An aspartate in the Asp-Thr-Gly motif typical of aspartyl proteases is the most distinctive residue of this site. The target was an aspartyl protease family protein from Bacteroidota, possibly a single domain of it, and the binder was a nanobody. Every structure and binding change here was computed, not measured.

Target sequence: MNIKLKIQKIPPGGSHIFVKGKIGGKKVTYLIDTGASKSVIDKTYVEKHFSELHVVESKHSTTGLGATYDKSSFITIPNIQIGDFIIPKKEFGLLDLSMINTAYQQAGLDPIIVIIGGDILLKYKGIIDYKNKLIKLYSK

Starting nanobody: EVQLVESGGGLVQAGGSLRLSCVASGITHGVDSMAWYRQPPGNERDWVATIFKGLPVPADSVKGRFTVSRDNAKNTLYLQMNSLEPEDTATYYCWDLHEQIWGQGTLVTVSS

Co-folded model of the target and the binder:
């Protein structure tokens, strides 16, 4: 399925890639980030719109060479649409995106609710087409 | 494996400057989306500044005094801290958005 992208220049940081969709029937903006391994959803948005859903905490291994993994929280969200592409449910990491959304709002851009990462892109064989300004997603 | 190592902390007089470095090793995505946090003695960890996909975003409390930047060739995140105040005294941590890992921290002490 071909889904329209918005490619936005944001100096000095280059271009950011946005796509429209719906979560639980509500219109939202996603950011596509190929550098992210796990897709995340905004903590504040979840608290406001999905306060009844269960948040799961996960244990992480501590690396011994000067890095400590953060204790992660996860939530499973039903009825995800990326454009018209339907994902019946998806587990997201919870992350506070408020500082990023403050910067986007100051730049005249919509707040993002989800960062789409490699887990979604790999699972649905994502193709980012800069020429045609599309993301292509395929069902299993 | 990803590792974050902060350096450049120390003792500085009020009104002084310091430059912190965070070297990331084992990364596959560069240092484009990283943040600085600080933990004052006896307090919770506070957000200081973020670089997100290259866009620098300082917290209001440090805007105009602190500048976050990166050098992808060196896999290094920087925090330039100017006009330091005693309330800037904290352990400063770098954090990577994509791996969601913390460095070990570097102590900054600002004397009056």
């Amino acid at each position: 399925m071909n889904i329209k992208l918005k490619i936005q220049k944001i100096p000095p940081g280059g271009s950011h890639i946005f796509v429209k969709g719906k979560i639980g029937g509500k219109k939202v903006t996603y950011l596509i980030d190929t550098g992210a391994s796990k897709s995340v959803i905004d903590k504040t948005y979840v608290e406001k719109h999905f306060s009844e859903l269960h948040v799961v905490e996960s244990k992480h291994s501590t690396t011994g060479l000067g890095a400590t993994y953060d204790k992660s929280s996860f939530i499973t969200i039903p009825n995800i649409q990326i454009g018209d592409f339907i994902i019946p449910k998806k587990e997201f990491g919870l992350l506070d995106l408020s500082m990023i959304n403050t910067a986007y709002q100051q730049a005249g851009l919509d707040p993002i609710i989800v960062i789409i990462g490699g887990d979604i892109l790999l699972k649905y064989k994502g193709i980012i087409d800069y020429k045609n300004k599309l993301i292509k997603l395929y069902s299993k | 494996e990803v590792q974050l190592v902060e350096s450049g902390g120390g003792l500085v007089q009020a009104g002084g400057s310091l430059r912190l470095s965070c070297v990331a090793s084992g990364i596959t995505h560069g240092v484009d989306s990283m943040a600085w946090y600080r933990q004052p003695p006896g307090n919770e960890r506070d957000w200081v500044a973020t670089i997100f996909k290259g866009l620098p975003v300082p917290a209001d409390s440090v805007k105009g005094r602190f500048t976050v930047s990166r050098d992808n060739a060196k896999n290094t995140l920087y925090l330039q801290m100017n006009s330091l105040e005693p309330e800037d005294t904290a352990t400063y941590y770098c954090w990577d958005l994509h791996e969601q890992i913390w460095g070990q921290g570097t102590l900054v002490t600002v004397s009056s």

Numbering runs sequentially along each chain, without an antibody scheme. In the starting model that aspartate, the target's Asp33, made a salt bridge with Lys53 of the binder's CDR2 and a hydrogen bond with His98 of CDR3. Phe52 of CDR2 lay among the target's Leu31, Ile100, Tyr104 and Ile115, while the binder's Gln100 and Trp102 paired backbone to backbone with the target's loop at Asp70 and Thr68. Each step was compared with the baseline, the best design up to that point.

## Step 1: L97Y

If I had to sum up the prediction for L97Y in a word, it would be neutral. This CDR3 leucine rested against the target's Leu95, and so did the tyrosine, finding no new partner for its ring. The binder's Gln100 lost its backbone bond to the target's Asp70. The baseline stayed.

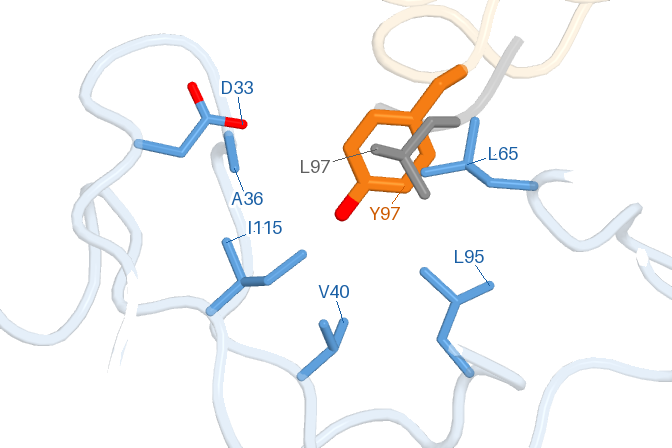
L97Y, with the old side chain gray, the new one orange and target residues blue, including Asp33, Leu65 and Leu95. Throughout, dashed lines are the polar contacts of just the one model drawn; only those that persist from model to model count as bonds in the text.

## Step 2: D32N

With D32N swapped in, the nanobody was predicted to bind much like the baseline. Neither side chain at this CDR1 position touched the target consistently, which probably explains why removing the charge mattered little. The aspartate stayed.

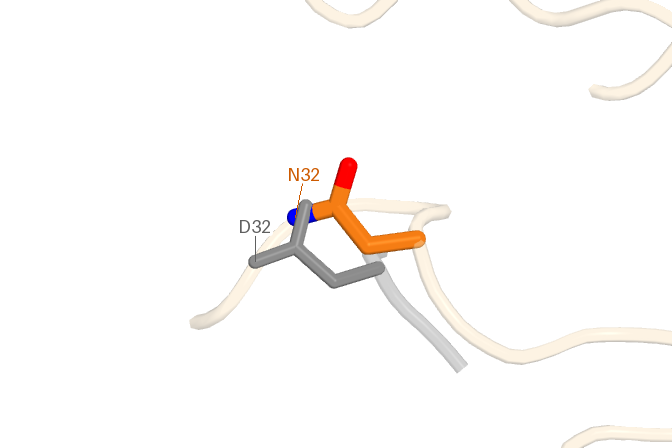
D32N, with no target residue near enough to draw.

## Step 3: L97R

With L97R, the binder was expected to bind about as tightly. Arginine left the target's Leu95 to lie against Leu65 and form a salt bridge with Asp33. The pose shifted, and the binder's Phe52 lost the target's Tyr104. Gains and losses may have cancelled, and the mutation was not kept.

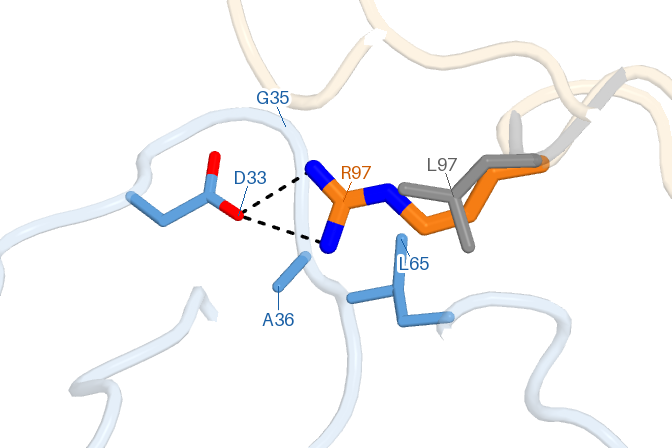
L97R near the target's Asp33, Gly35, Ala36 and Leu65, with the old binder laid onto the new pose.

## Step 4: L97F and H98D

In short, the prediction for L97F with H98D was far worse. The original CDR3 residues had touched the target's Leu95 and Asp33, but the variant could not be placed reliably, leaving no new contacts to read. A carboxylate facing the target's Asp33 could be repelled, though neither mutation was tested alone. Both were dropped.

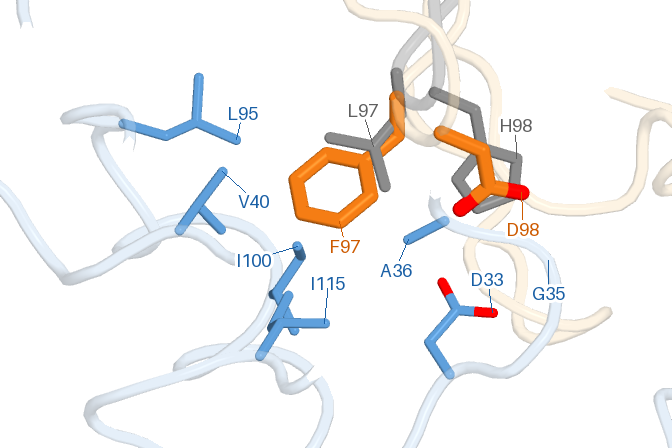
L97F and H98D with target residues including Asp33, Leu95 and Ile100.

## Step 5: T50K

Swapping in T50K gave a far weaker predicted binder, with no dependable pose. Thr50 of CDR2 had only grazed the target's Met99. A long, charged side chain may have been hard to accommodate beside that hydrophobic stretch of helix. Threonine stayed.

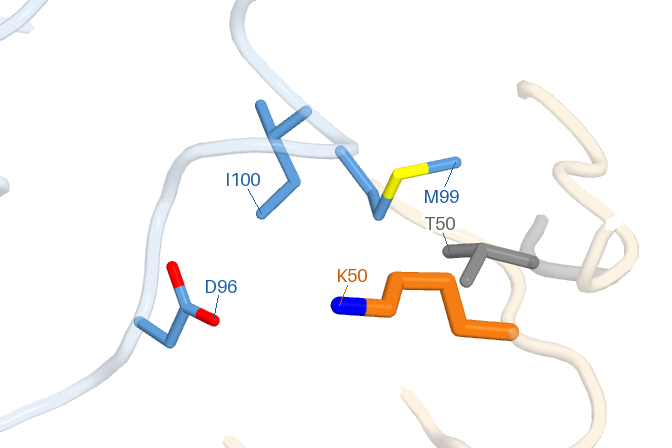
T50K beside the target's Asp96, Met99 and Ile100.

## Step 6: T50R

With T50R, the binder was expected to bind far less tightly, and the baseline stood. As with lysine, no convincing complex emerged. The pair of results suggested that length or positive charge was unwelcome near the target's Met99, however little threonine itself touched it.

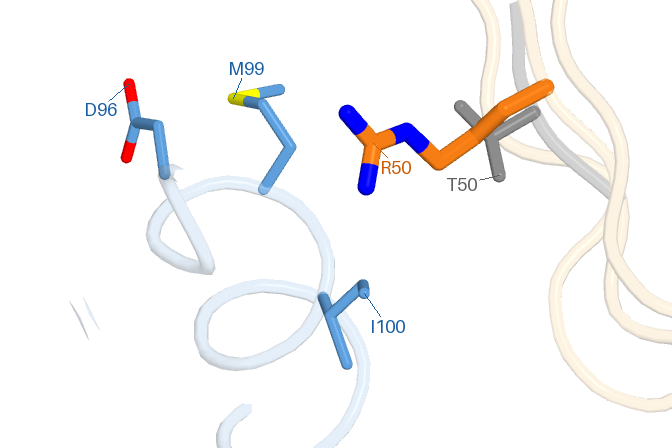
T50R beside the target's Asp96, Met99 and Ile100.

## Step 7: L55I

In a word, the prediction for L55I was worse. Both isomers at this CDR2 position touched the target's Ile10, but the binder's Lys53 and Gln100 lost their backbone hydrogen bonds to the target's His16 and Asp70. Isoleucine branches closer to the main chain and may have disturbed the loop. Leucine was retained.

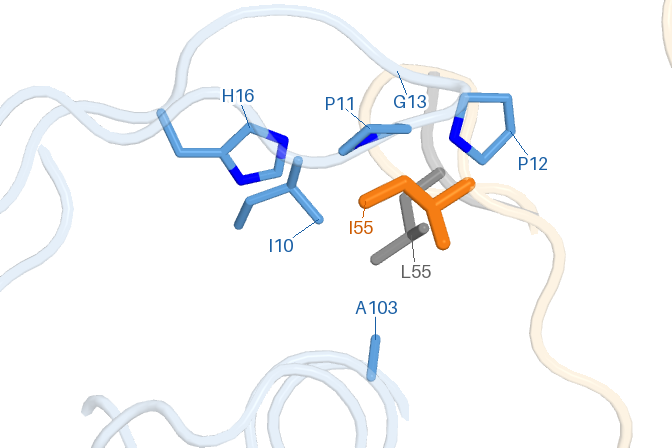
L55I with target residues including Ile10, His16 and Ala103.

## Step 8: P58Y

With P58Y swapped in, the nanobody ended up a stronger predicted binder and became the baseline. Neither proline nor tyrosine at this CDR2 position made a lasting target contact, although the binder's Trp102 gained packing against the target's Thr68. Replacing proline might have relaxed the backbone, but the contacts did not really explain the gain.

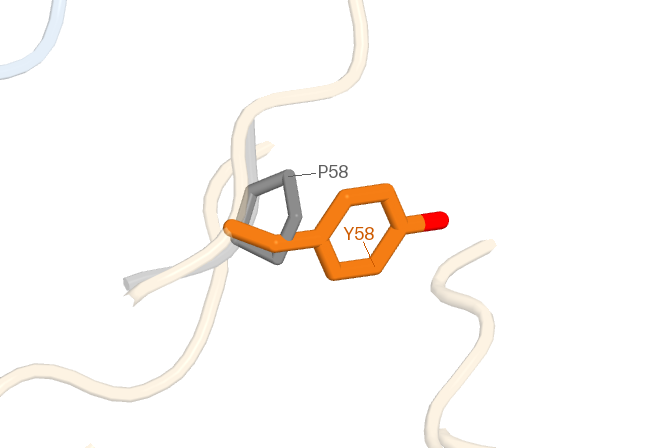
P58Y, with no target residue near enough to draw.

## Step 9: F52V

With F52V, the binder was expected to bind less tightly. In the baseline, its Phe52 reached the target's His16, Leu31, Ile100, Tyr104 and Ile115, of which valine kept only Ile100. The smaller side chain probably left this largely hydrophobic pocket underfilled, and it was not kept.

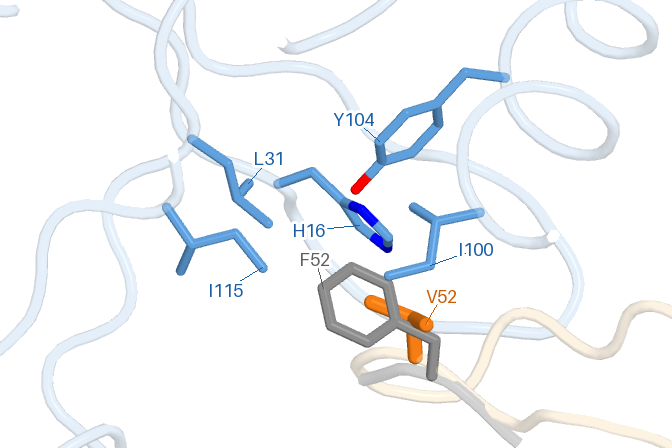
F52V among the target's His16, Leu31, Ile100, Tyr104 and Ile115.

## Step 10: F52I

My one word for the F52I prediction would be worse. Although larger than valine, isoleucine also retained only the target's Ile100. Hydrophobicity alone seemed insufficient, and spanning the pocket probably took the reach and flat face of the ring. Phenylalanine stayed.

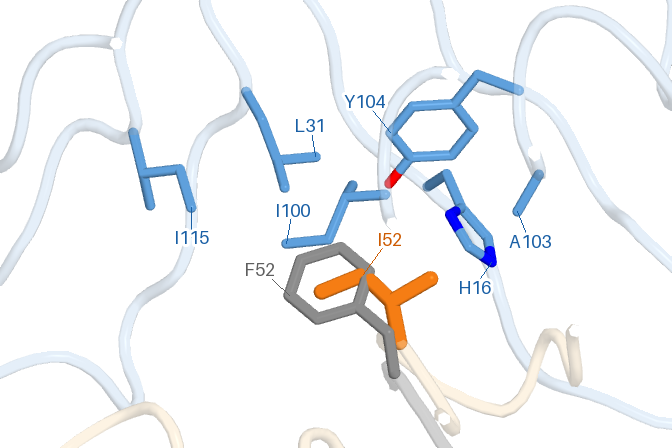
F52I with target residues including Leu31, Ile100, Tyr104 and Ile115.

## Step 11: L55V

Swapping in L55V left a weaker predicted binder, which was set aside. The binder's Leu55 now bridged the target's Ile10 and the helix residues Ala103 and Tyr104, whereas valine reached only Ile10. Together with L55I, this suggested that the position suited leucine's shape, with its branch farther from the backbone.

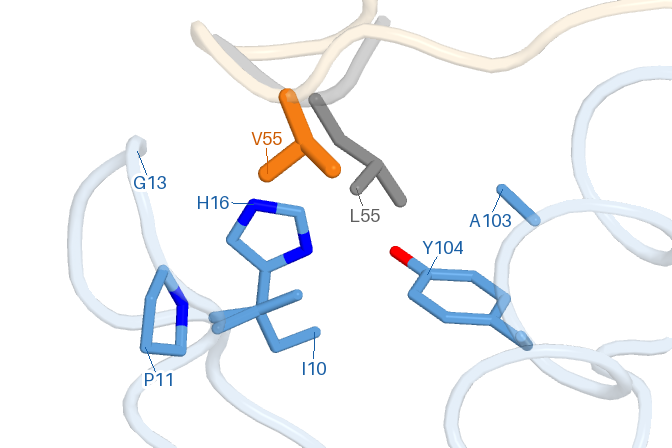
L55V with target residues including Ile10, Ala103 and Tyr104.

## Step 12: F52Y and K53P

With F52Y and K53P, binding was expected to be far weaker, and no trustworthy pose was found. Proline could neither replace lysine's salt bridge to the target's Asp33 nor donate a backbone hydrogen bond, while tyrosine would bring a hydroxyl into phenylalanine's greasy pocket. Either could have been responsible, and both were discarded.

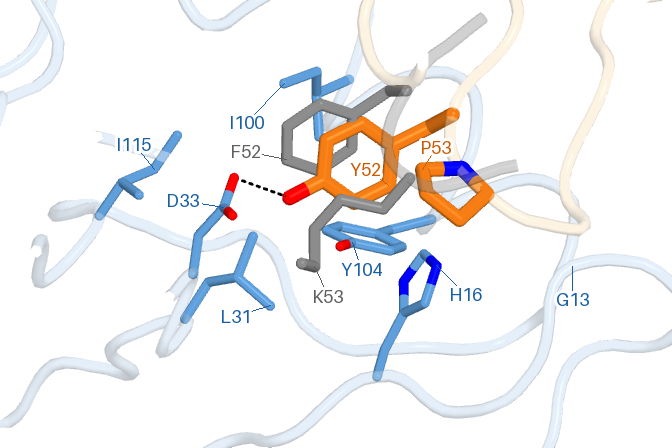
F52Y and K53P with target residues including His16, Leu31, Asp33 and Tyr104.

## Step 13: S33A and L97Y

Summed up briefly, the prediction for S33A with L97Y was far better, and both entered the baseline. Tyr97 lay against the target's Ile100, where leucine had touched Leu95. Position 33 of the binder, in CDR1, had no persistent target contact as serine or alanine.

L97Y alone had been neutral in step 1, so alanine may have helped the ring settle differently. That earlier binder also lacked P58Y, however, and S33A was never tested alone, so the credit could not be divided.

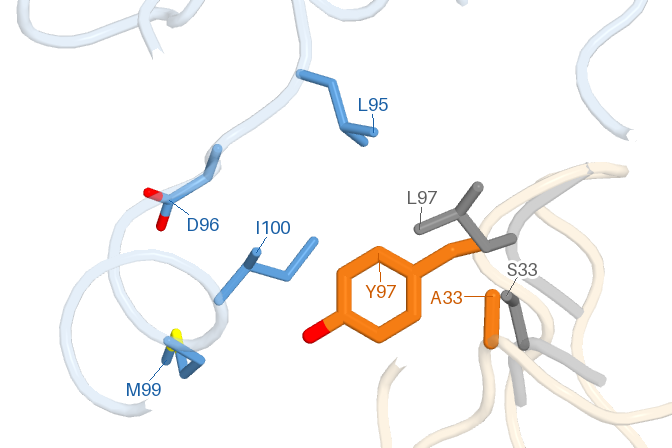
S33A and L97Y with the target's Leu95, Asp96, Met99 and Ile100.

## Step 14: H29D and L55N

With H29D and L55N swapped in, the nanobody was a far weaker predicted binder, and its placement became uncertain. His29 of CDR1 had touched the target's Gly35, and Leu55 the target's Ile10, His16, Ala103 and Tyr104. Added negative charge near the target's Asp33, or a polar amide on a mostly hydrophobic patch, could explain the loss. Neither was kept.

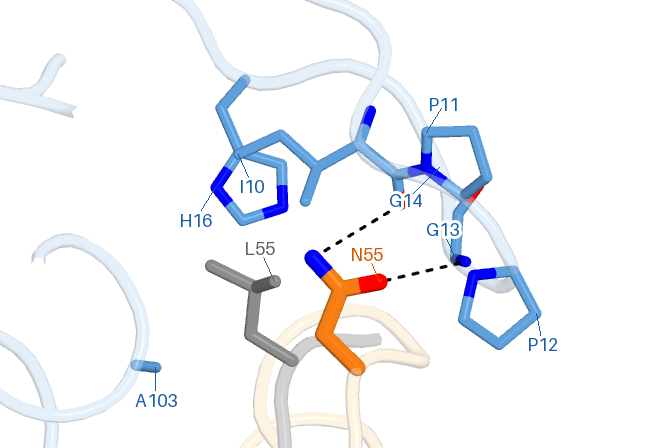
L55N with target residues including Ile10, His16 and Ala103.

## Step 15: H98Y

With H98Y, the binder was expected to bind more tightly, and it became the baseline. Tyrosine preserved histidine's hydrogen bond to the target's Asp33 and its packing against Asp33, Gly35 and Ala36, while also reaching Ile115. The longer aromatic side chain apparently filled more space and still satisfied the carboxylate. Nearby, the binder's Phe52 regained the target's Ile115, and its Tyr97 picked up the target's Leu95.

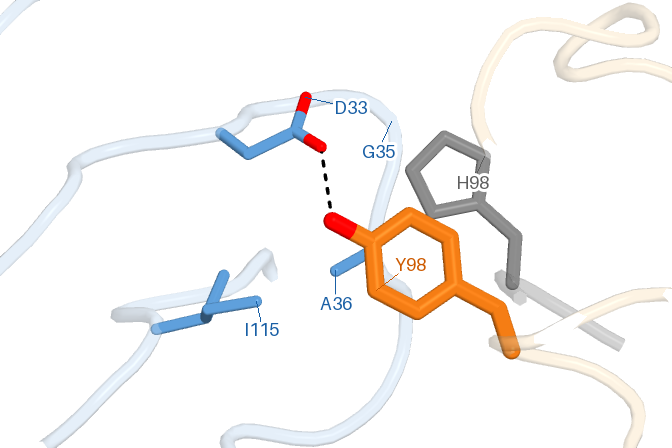
H98Y with the target's Asp33, Gly35, Ala36 and Ile115.

## Step 16: T50S and L55R

The predicted verdict on T50S with L55R was far worse, and the baseline stood. The binder's Thr50 had merely brushed the target's Met99 and Ile100, while its Leu55 sat against the target's Ile10, Ala103 and Tyr104. I suspected the charge on that hydrophobic patch, but without a reliable pose or separate tests, serine could not be cleared.

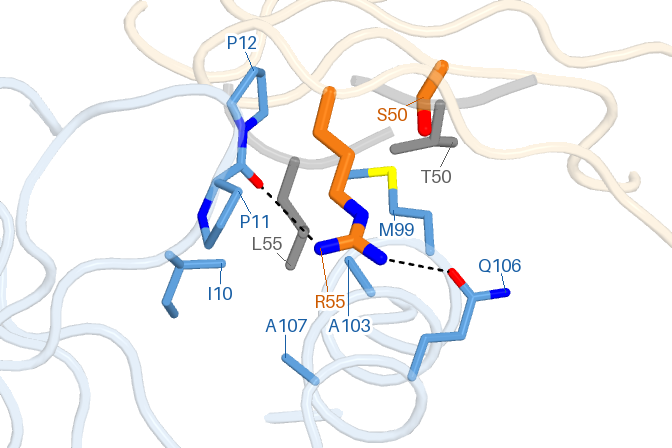
T50S and L55R with target residues including Ile10, Met99 and Ala103.

## Step 17: F52M and L55I

Swapping in F52M and L55I gave a far weaker predicted binder with no settled pose, and both were dropped. Both original residues had leaned on the target's Tyr104. L55I had already hurt an earlier baseline, and trading a rigid ring for flexible methionine may have loosened CDR2 further.

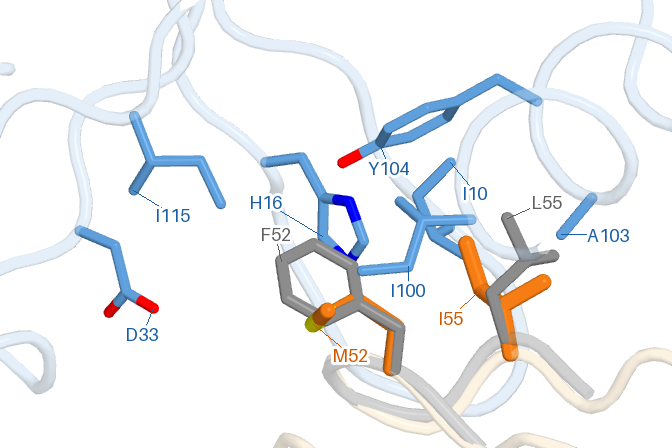
F52M and L55I laid onto the earlier design's pose, with target residues including Ile10, Ile100 and Tyr104.

## Step 18: E99L

With E99L, the binder was expected to bind about as tightly as before. Glu99 of CDR3 had only skimmed the target's Tyr69, and leucine found no stable partner, so the added hydrophobic surface seemingly went unused. Glutamate stayed.

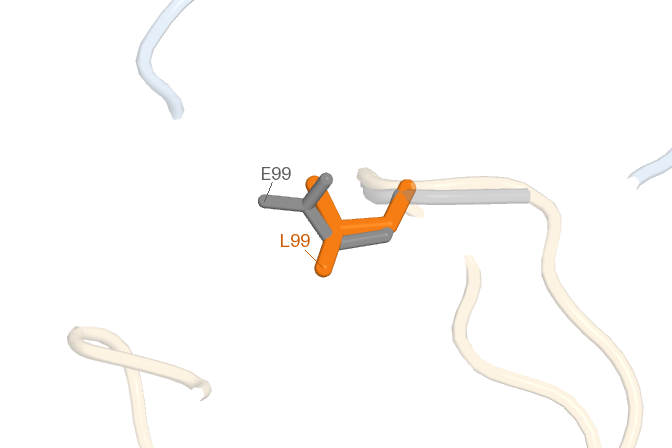
E99L, with no target residue near enough to draw.

## The resulting design

The best design was that of step 15, carrying S33A, P58Y, L97Y and H98Y. It had a confidently modelled interface and was predicted to bind far better than the starting nanobody.

Final sequence: EVQLVESGGGLVQAGGSLRLSCVASGITHGVDAMAWYRQPPGNERDWVATIFKGLPVYADSVKGRFTVSRDNAKNTLYLQMNSLEPEDTATYYCWDYYEQIWGQGTLVTVSS

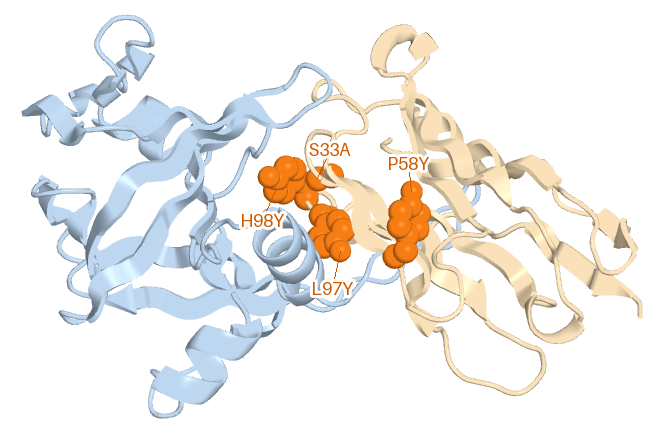
The whole final complex, with the target pale blue, the binder pale orange and side chains that differ from the start as orange spheres.

## What this target wants

In CDR2, the predictions favored phenylalanine at 52 for the pocket formed by the target's Leu31, Ile100, Tyr104 and Ile115, and leucine at 55 between the target's Ile10 and its helix. The binder's Lys53 supplied a positive charge for the target's Asp33 and a backbone bond to its His16.

In CDR3, they favored tyrosine at 98, combining a hydrogen bond to the target's Asp33 with hydrophobic packing. Tyrosine at 97, against the target's Leu95 and Ile100, was favored in company with the binder's Ala33 and Tyr58, neither of which touched the target steadily. The binder's Gln100 and Trp102 secured the target's loop through backbone pairing.

The predictions argued against smaller aliphatic residues at binder position 52, isoleucine or valine at 55, and long positive side chains at 50. Aspartate at 29 or 98, proline at 53, tyrosine or methionine at 52, and polar or charged residues at 55 also looked worth avoiding, though each was seen only alongside another mutation.